Client: The target is an ANTAR domain-containing protein from Actinomycetota: MTINPQHDVRPCRSDGPPVDVTTWRRCRLLEAGFATGLAARLAADHRVDIHALLQLVDRGCPPALAARILAPAGSAS

My starting binder is this nanobody: EVQLLESGGGEVQPGGSLRLSCAASGFTISDYYTSWYRQAPGKQREWVSTILTDGDGWYAESVKGRFTISRDNAKNTLYLQMSSLRAEDTAVYYCAKLEIIRYPGHKPLLTWYWGQGTLVTVKP

The predicted pose of the binder on its target:
């Protein structure tokens, strides 16, 4: 029986306690439509204010453009 | 005082073209990210296009290849050239400026400035 990848992948929304701040940040970015690699890099970078990123995305800015505007150059790519 | 004044909207047939203008005052347009947004009746405002300070243009997938963002620094004016217009492009189009204020040790402050909008109607 082939396991559904979404079933085996830990959901970003969990009923249990948060694992850590970086995982919480990554999940918020994934929910907002950031690509997996970009979300991981931005979440790990303590210089990045994810609330500012999410404000831009909430206004309709694509996640890649929001990262270009707000993140340090190494984390935006 | 920051002001953004849109013009160039109107009624057009499907497949037609329009050029929107946004005259800016109170700031130098090439120093900021400036954008076009639109809001169709009964829908949320959606992002259309942004021009970066280096002149690089970014576009929503729904308009890519049909719309071109540009600016004229001498006139301090942002443009949106729209072609191959479709009924779903009917909306009020807004010019926007994003100002980002950074303080050491603080989260950045994002301030949006909007024009009044110009109506584009693409007949069914």
């Amino acid at each position: 029986m082939t396991i559904n990848p979404q079933h085996d992948v830990r959901p970003c929304r969990s009923d249990g306690p948060p694992v850590d701040v970086t995982t919480w940040r990554r999940c918020r970015l994934l929910e907002a439509g950031f690509a997996t690699g970009l979300a991981a890099r931005l979440a790990a970078d303590h210089r990045v204010d994810i609330h500012a990123l999410l404000q831009l995305v909430d206004r309709g800015c694509p996640p890649a453009l929001a990262a270009r505007i707000l993140a340090p150059a190494g984390s935006a790519s | 005082e920051v002001q953004l004044l849109e013009s160039g909207g109107g009624e057009v047939q499907p497949g037609g073209s329009l050029r929107l203008s946004c005259a800016a005052s109170g700031f130098t347009i090439s120093d900021y990210y400036t954008s076009w947004y639109r809001q169709a009746p009964g829908k949320q405002r959606e992002w259309v296009s942004t021009i970066l300070t280096d002149g690089d243009g970014w576009y929503a997938e729904s308009v890519k290849g049909r719309f071109t963002i540009s600016r004229d620094n001498a006139k301090n004016t942002l443009y949106l050239q729209m072609s191959s217009l479709r009924a779903e492009d009917t909306a009020v189009y807004y010019c926007a400026k994003l100002e980002i204020i950074r303080y050491p040790g603080h989260k950045p402050l994002l301030t949006w400035y909007w024009g009044q909008g110009t109506l584009v109607t693409v007949k069914p």

Where do they meet?

Consultant: Mostly along target helices and adjoining loops. Numbering each chain sequentially, the site includes hydrophobic L56, L65, I69 and L70 and charged D49, R59 and R68. All three binder CDRs take part, along with framework Y37 and W47. Every structure and binding outcome here is computed rather than measured.

Client: Each trial edits the parent, the best design so far. In CDR3, L98 touches target L56, and W112 touches target L56 and R59. If I introduce L98W+W112D, does predicted binding go down?

Consultant: Yes, it drops, and no reliable pose emerges, so new contacts are unknown. Aspartate probably cannot replace tryptophan's broad packing surface, though crowding at 98 may contribute.

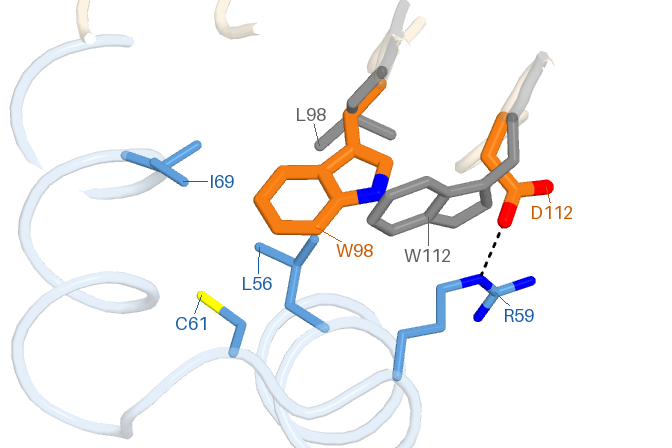
L98W+W112D near target L56, R59, C61 and I69, with old side chains gray, new ones orange and target residues blue. In every panel, a dashed line is a polar contact in that particular model; the discussion ignores those that don't recur across predictions.

Client: T50 in CDR2 rests on target L65. Is T50Y+W112E, which also replaces the ring on target L56 and R59, a predicted improvement?

Consultant: No, a step backward, with an uncertain pose. Tyrosine may be too large, and glutamate, although opposite in charge to target R59, offers little hydrophobic cover.

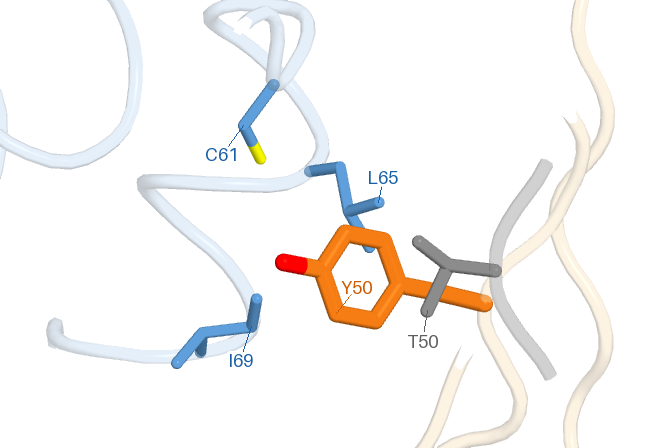
T50Y beside target C61, L65 and I69.

Client: Y33 in CDR1 meets target I69, and L52 in CDR2 meets target R68. With Y33A+L52Y as the only difference, would binding remain the same?

Consultant: No, it is predicted to decrease. The contacts are unresolved, but alanine could leave a gap while tyrosine crowds the arginine.

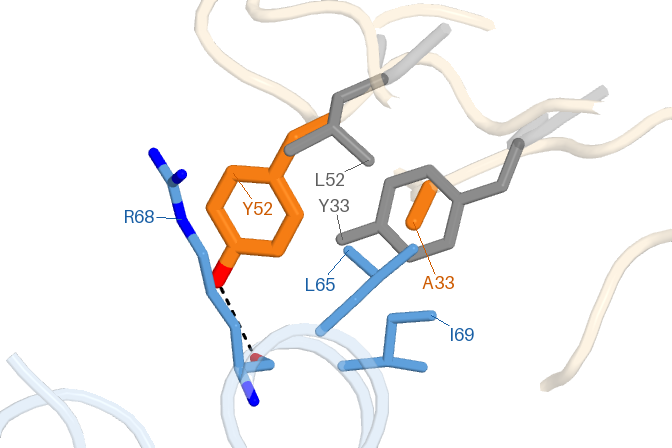
Y33A+L52Y near target L65, R68 and I69.

Client: D56 in CDR2 forms a salt bridge with target R68. If I change it along with those same neighbors of target I69 and R68, using Y33L+L52N+D56Y, does binding go down?

Consultant: Yes, predicted binding drops sharply, with no dependable pose. Removing both a charge partner and nonpolar packing from target R68 is a plausible cause.

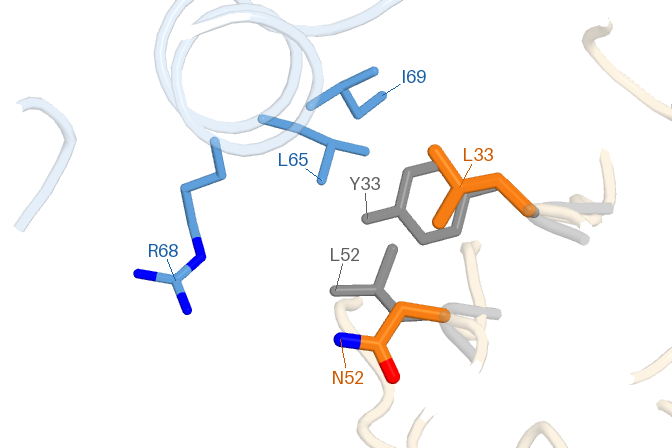
Y33L+L52N beside target L65, R68 and I69.

Client: In CDR3, R102 grazes target I69 and L70, K107 touches target D49, and W112 covers target L56 and R59. Does R102I+K107H+W112Q improve on the parent?

Consultant: No, it is a large predicted step backward, and placement is uncertain. All three variants replacing W112 lose, suggesting its ring matters, although none isolates it.

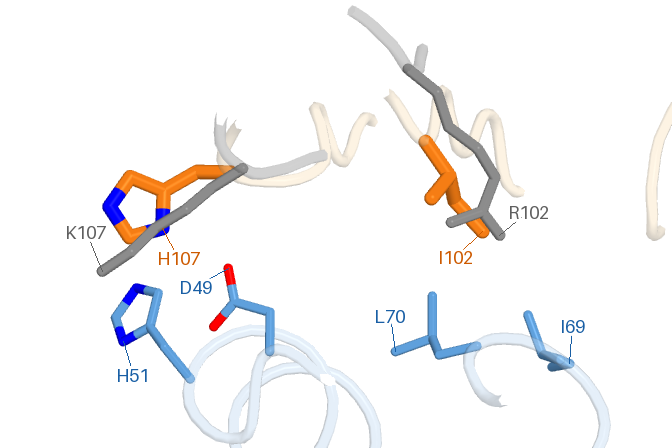
R102I+K107H near target D49, H51, I69 and L70.

Client: Would binding stay the same with T50F+L52W, where the parent contacts target L65 and R68?

Consultant: No, it is expected to fall steeply. Without a trustworthy pose, I can only infer that two large rings overfill the space against this helix.

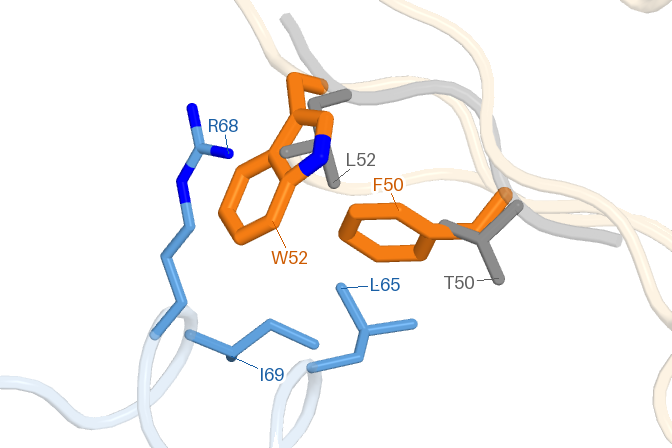
T50F+L52W beside target L65, R68 and I69.

Client: In CDR3, L98 and L110 lie against target L56, and P108 against target D49. Does L98I+P108I+L110R lower binding?

Consultant: Yes, the predicted drop is large, and the pose is unsettled. Arginine may bring charge into a hydrophobic contact, though either isoleucine could also contribute.

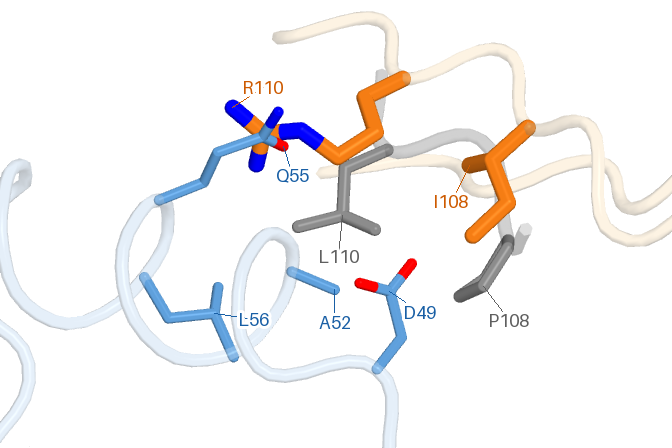
P108I+L110R laid onto the parent's pose, near target D49, A52, Q55 and L56.

Client: Binder Y33 touches target I69, while D54 and D56 in CDR2 both form salt bridges with target R68. Is Y33W+D54Y+D56K an improvement?

Consultant: No, it is predicted to be far worse, with no clear binding arrangement. Both acids are gone, and lysine probably repels the arginine.

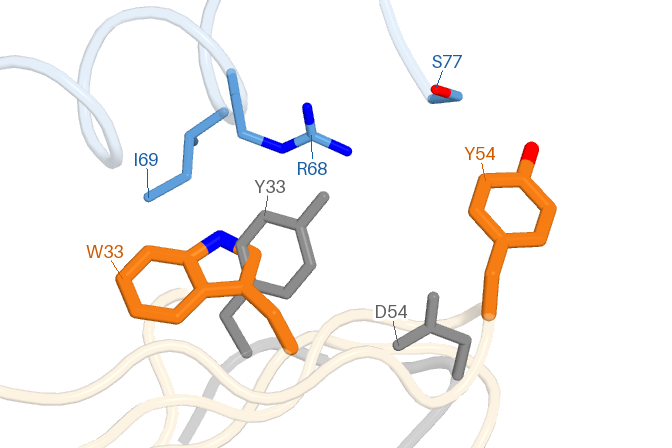
Y33W+D54Y near target R68, I69 and S77.

Client: Y33I+D54S changes that same contact with target I69 and just one bridge to target R68. Would binding remain the same?

Consultant: No, it is predicted to increase, and this becomes the parent. Binder I33 still contacts target I69, while S54 only brushes target R68. An aliphatic side chain may fit at 33 well enough to offset the lost bridge, but the two edits are not separated.

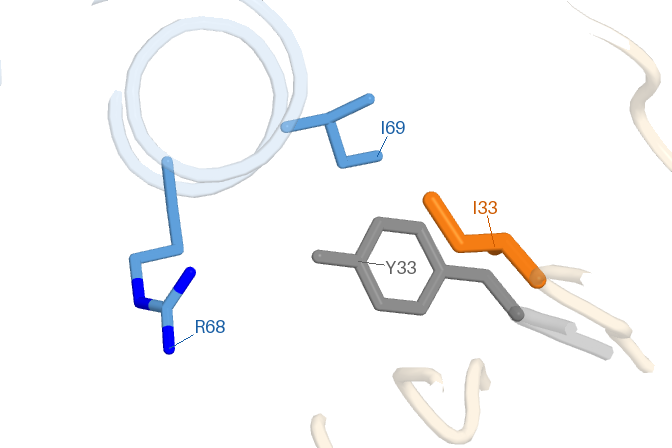
Y33I beside target R68 and I69.

Client: Besides S54's faint contact, binder I100 in CDR3 touches target L70, and L110 now meets target A52 and L56. If I introduce S54T+I100L+L110F, does binding go down?

Consultant: Yes, sharply in the prediction, leaving no reliable contacts to inspect. These edits largely preserve polarity, so shape is the likelier problem.

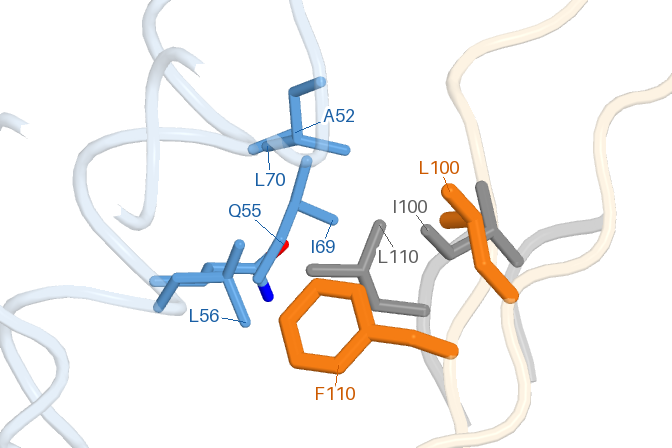
I100L+L110F near target A52, Q55, L56, I69 and L70.

Client: S54Y+R102I+L110F repeats that edit beside target A52 and L56 and alters light contacts with target R68, I69 and L70. Is it an improvement?

Consultant: No, a large predicted setback, again without a firm pose. The shared L110F suggests that a ring fits poorly there, but R102I also appears in an earlier losing trial.

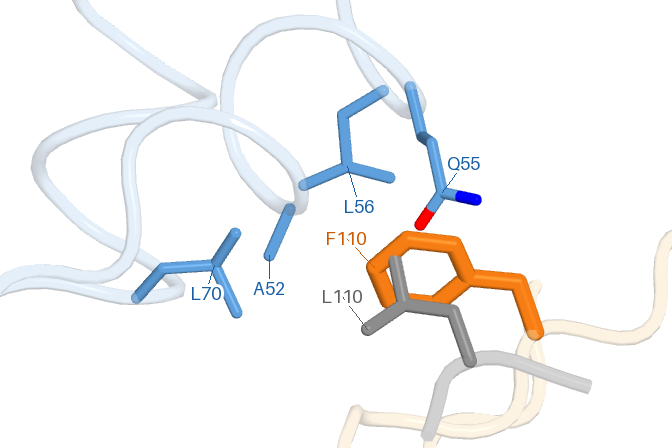
L110F beside target A52, Q55, L56 and L70.

Client: Binder D56 pairs with target R68, and L98 touches target L56. Would D56W+L98F leave binding unchanged?

Consultant: No, modelled binding decreases greatly, and the pose is doubtful. With serine at 54, this removes the remaining acid that bridges to target R68. That could explain the loss, as could extra bulk at 98.

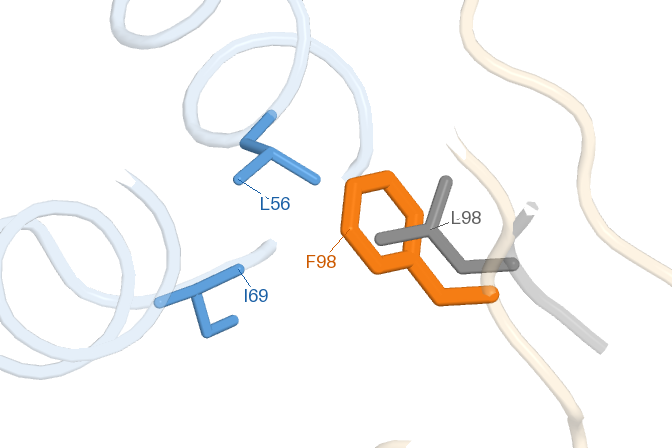
L98F near target L56 and I69.

Client: Binder I33 sits against target I69, and P108 against target D49. If I introduce I33M+P108V, does binding go down?

Consultant: No, predicted binding goes up, and both edits carry forward. M33 keeps the contact with target I69. V108 touches target D49 and A52 and makes a backbone hydrogen bond to that aspartate, while binder H106 gains contacts with target H46 and R47. Unlike proline, valine has a backbone NH to donate, which may help the loop settle, though methionine could share the credit.

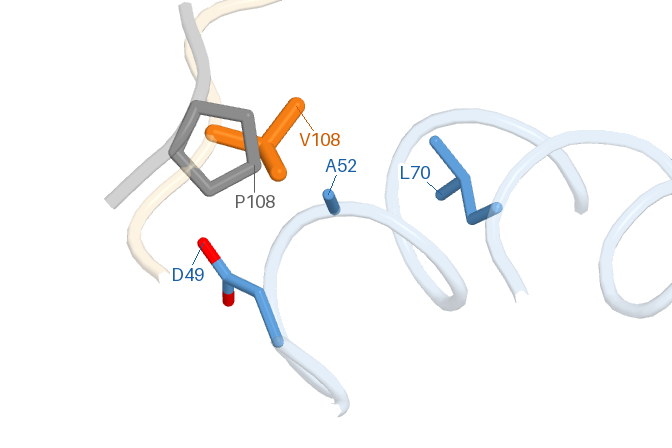
P108V beside target D49, A52 and L70.

Client: Binder L52 meets target R68, R102 skims target I69 and L70, and L110 covers target A52 and L56. Is L52F+R102K+L110D better than this parent?

Consultant: No, it is predicted to be much worse and cannot be placed reliably. Burying aspartate against nonpolar residues is probably costly, and the ring at 52 may add strain.

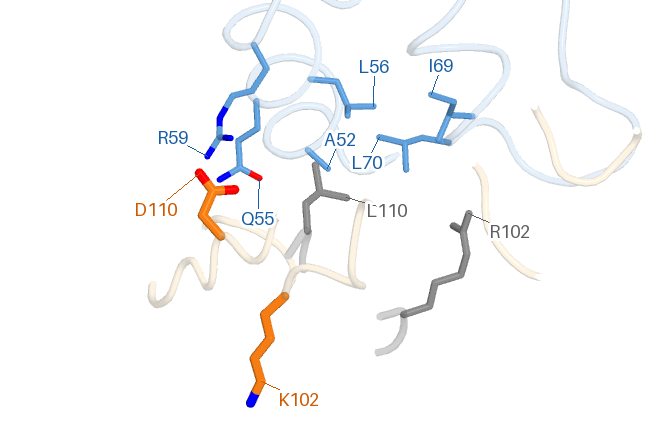
R102K+L110D laid onto the parent's pose, near target A52, L56, I69 and L70.

Client: Binder M33 touches target I69, S54 hardly reaches target R68, and T111 in CDR3 has no consistent target contact. With M33I+S54D+T111I, would binding remain the same?

Consultant: No, it is expected to increase, making this the parent. D54 regains its salt bridge with target R68, I33 stays on target I69, and I111 still lacks a steady contact. The bridge is the simplest explanation; the contacts would not explain any benefit from I111.

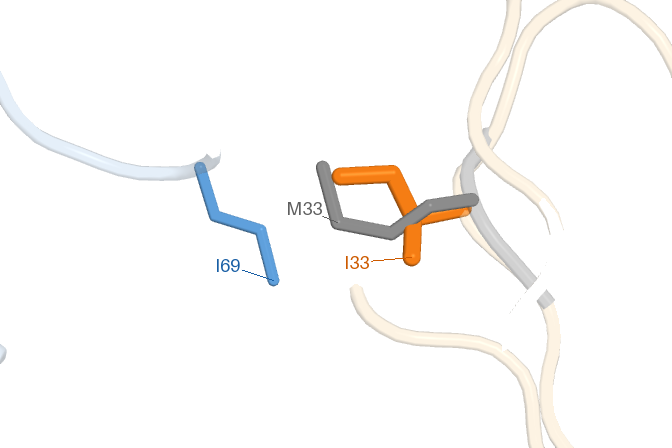
M33I beside target I69.

Client: In CDR2, L52 now contacts target L65 and R68, and W58 lies on target A64 and L65. Does L52W+W58N reduce binding?

Consultant: Yes, predicted binding drops heavily. W52 keeps both contacts and adds target I69, and binder R102 gains a hydrogen bond to the backbone of target A71. However, N58 touches only target L65, and binder W47 loses target G60, T50 loses target L65, and D54 loses its salt bridge. Moving bulk from 58 to 52 may shift the binder, costing more than the new contacts supply.

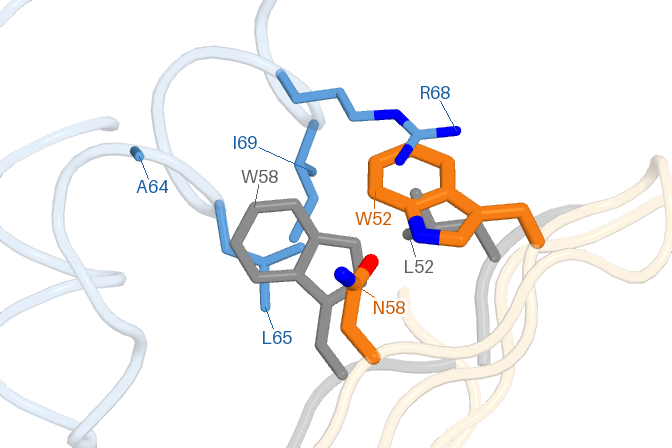
L52W+W58N near target A64, L65, R68 and I69.

Client: Which design is best overall?

Consultant: The one with net edits Y33I+P108V+T111I, predicted to bind far better than the start, with a confidently modelled interface: EVQLLESGGGEVQPGGSLRLSCAASGFTISDYITSWYRQAPGKQREWVSTILTDGDGWYAESVKGRFTISRDNAKNTLYLQMSSLRAEDTAVYYCAKLEIIRYPGHKVLLIWYWGQGTLVTVKP

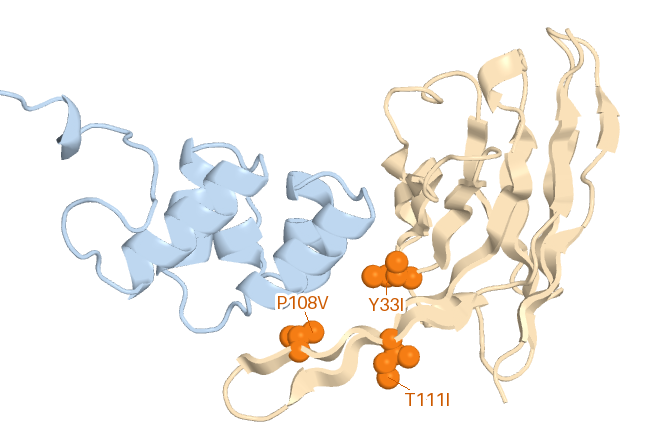
The final complex, with the target pale blue, the binder pale orange and Y33I+P108V+T111I as orange spheres.

Client: What does this target want from a binder?

Consultant: The predictions favor closely fitted hydrophobic packing: binder I33 on target I69, I100 on target L70, L110 on target A52 and L56, W112 on target L56 and R59, and W58 on target A64 and L65. Around target L65 and R68, they favor modestly sized T50 and L52, with acids at both 54 and 56. Near target D49, they favor V108 and its backbone hydrogen bond, with H106 reaching target H46 and R47. Framework Y37 and W47 add aromatic contacts at target R59 and at G60, P62 and L65 respectively, though no trial varies them.

They disfavor rings at binder 50, 52 and 98, charge or a ring at 110, polar replacements for the tryptophans at 58 and 112, and loss of the acid at 56. Because every trial combines edits, each single-position preference remains an inference.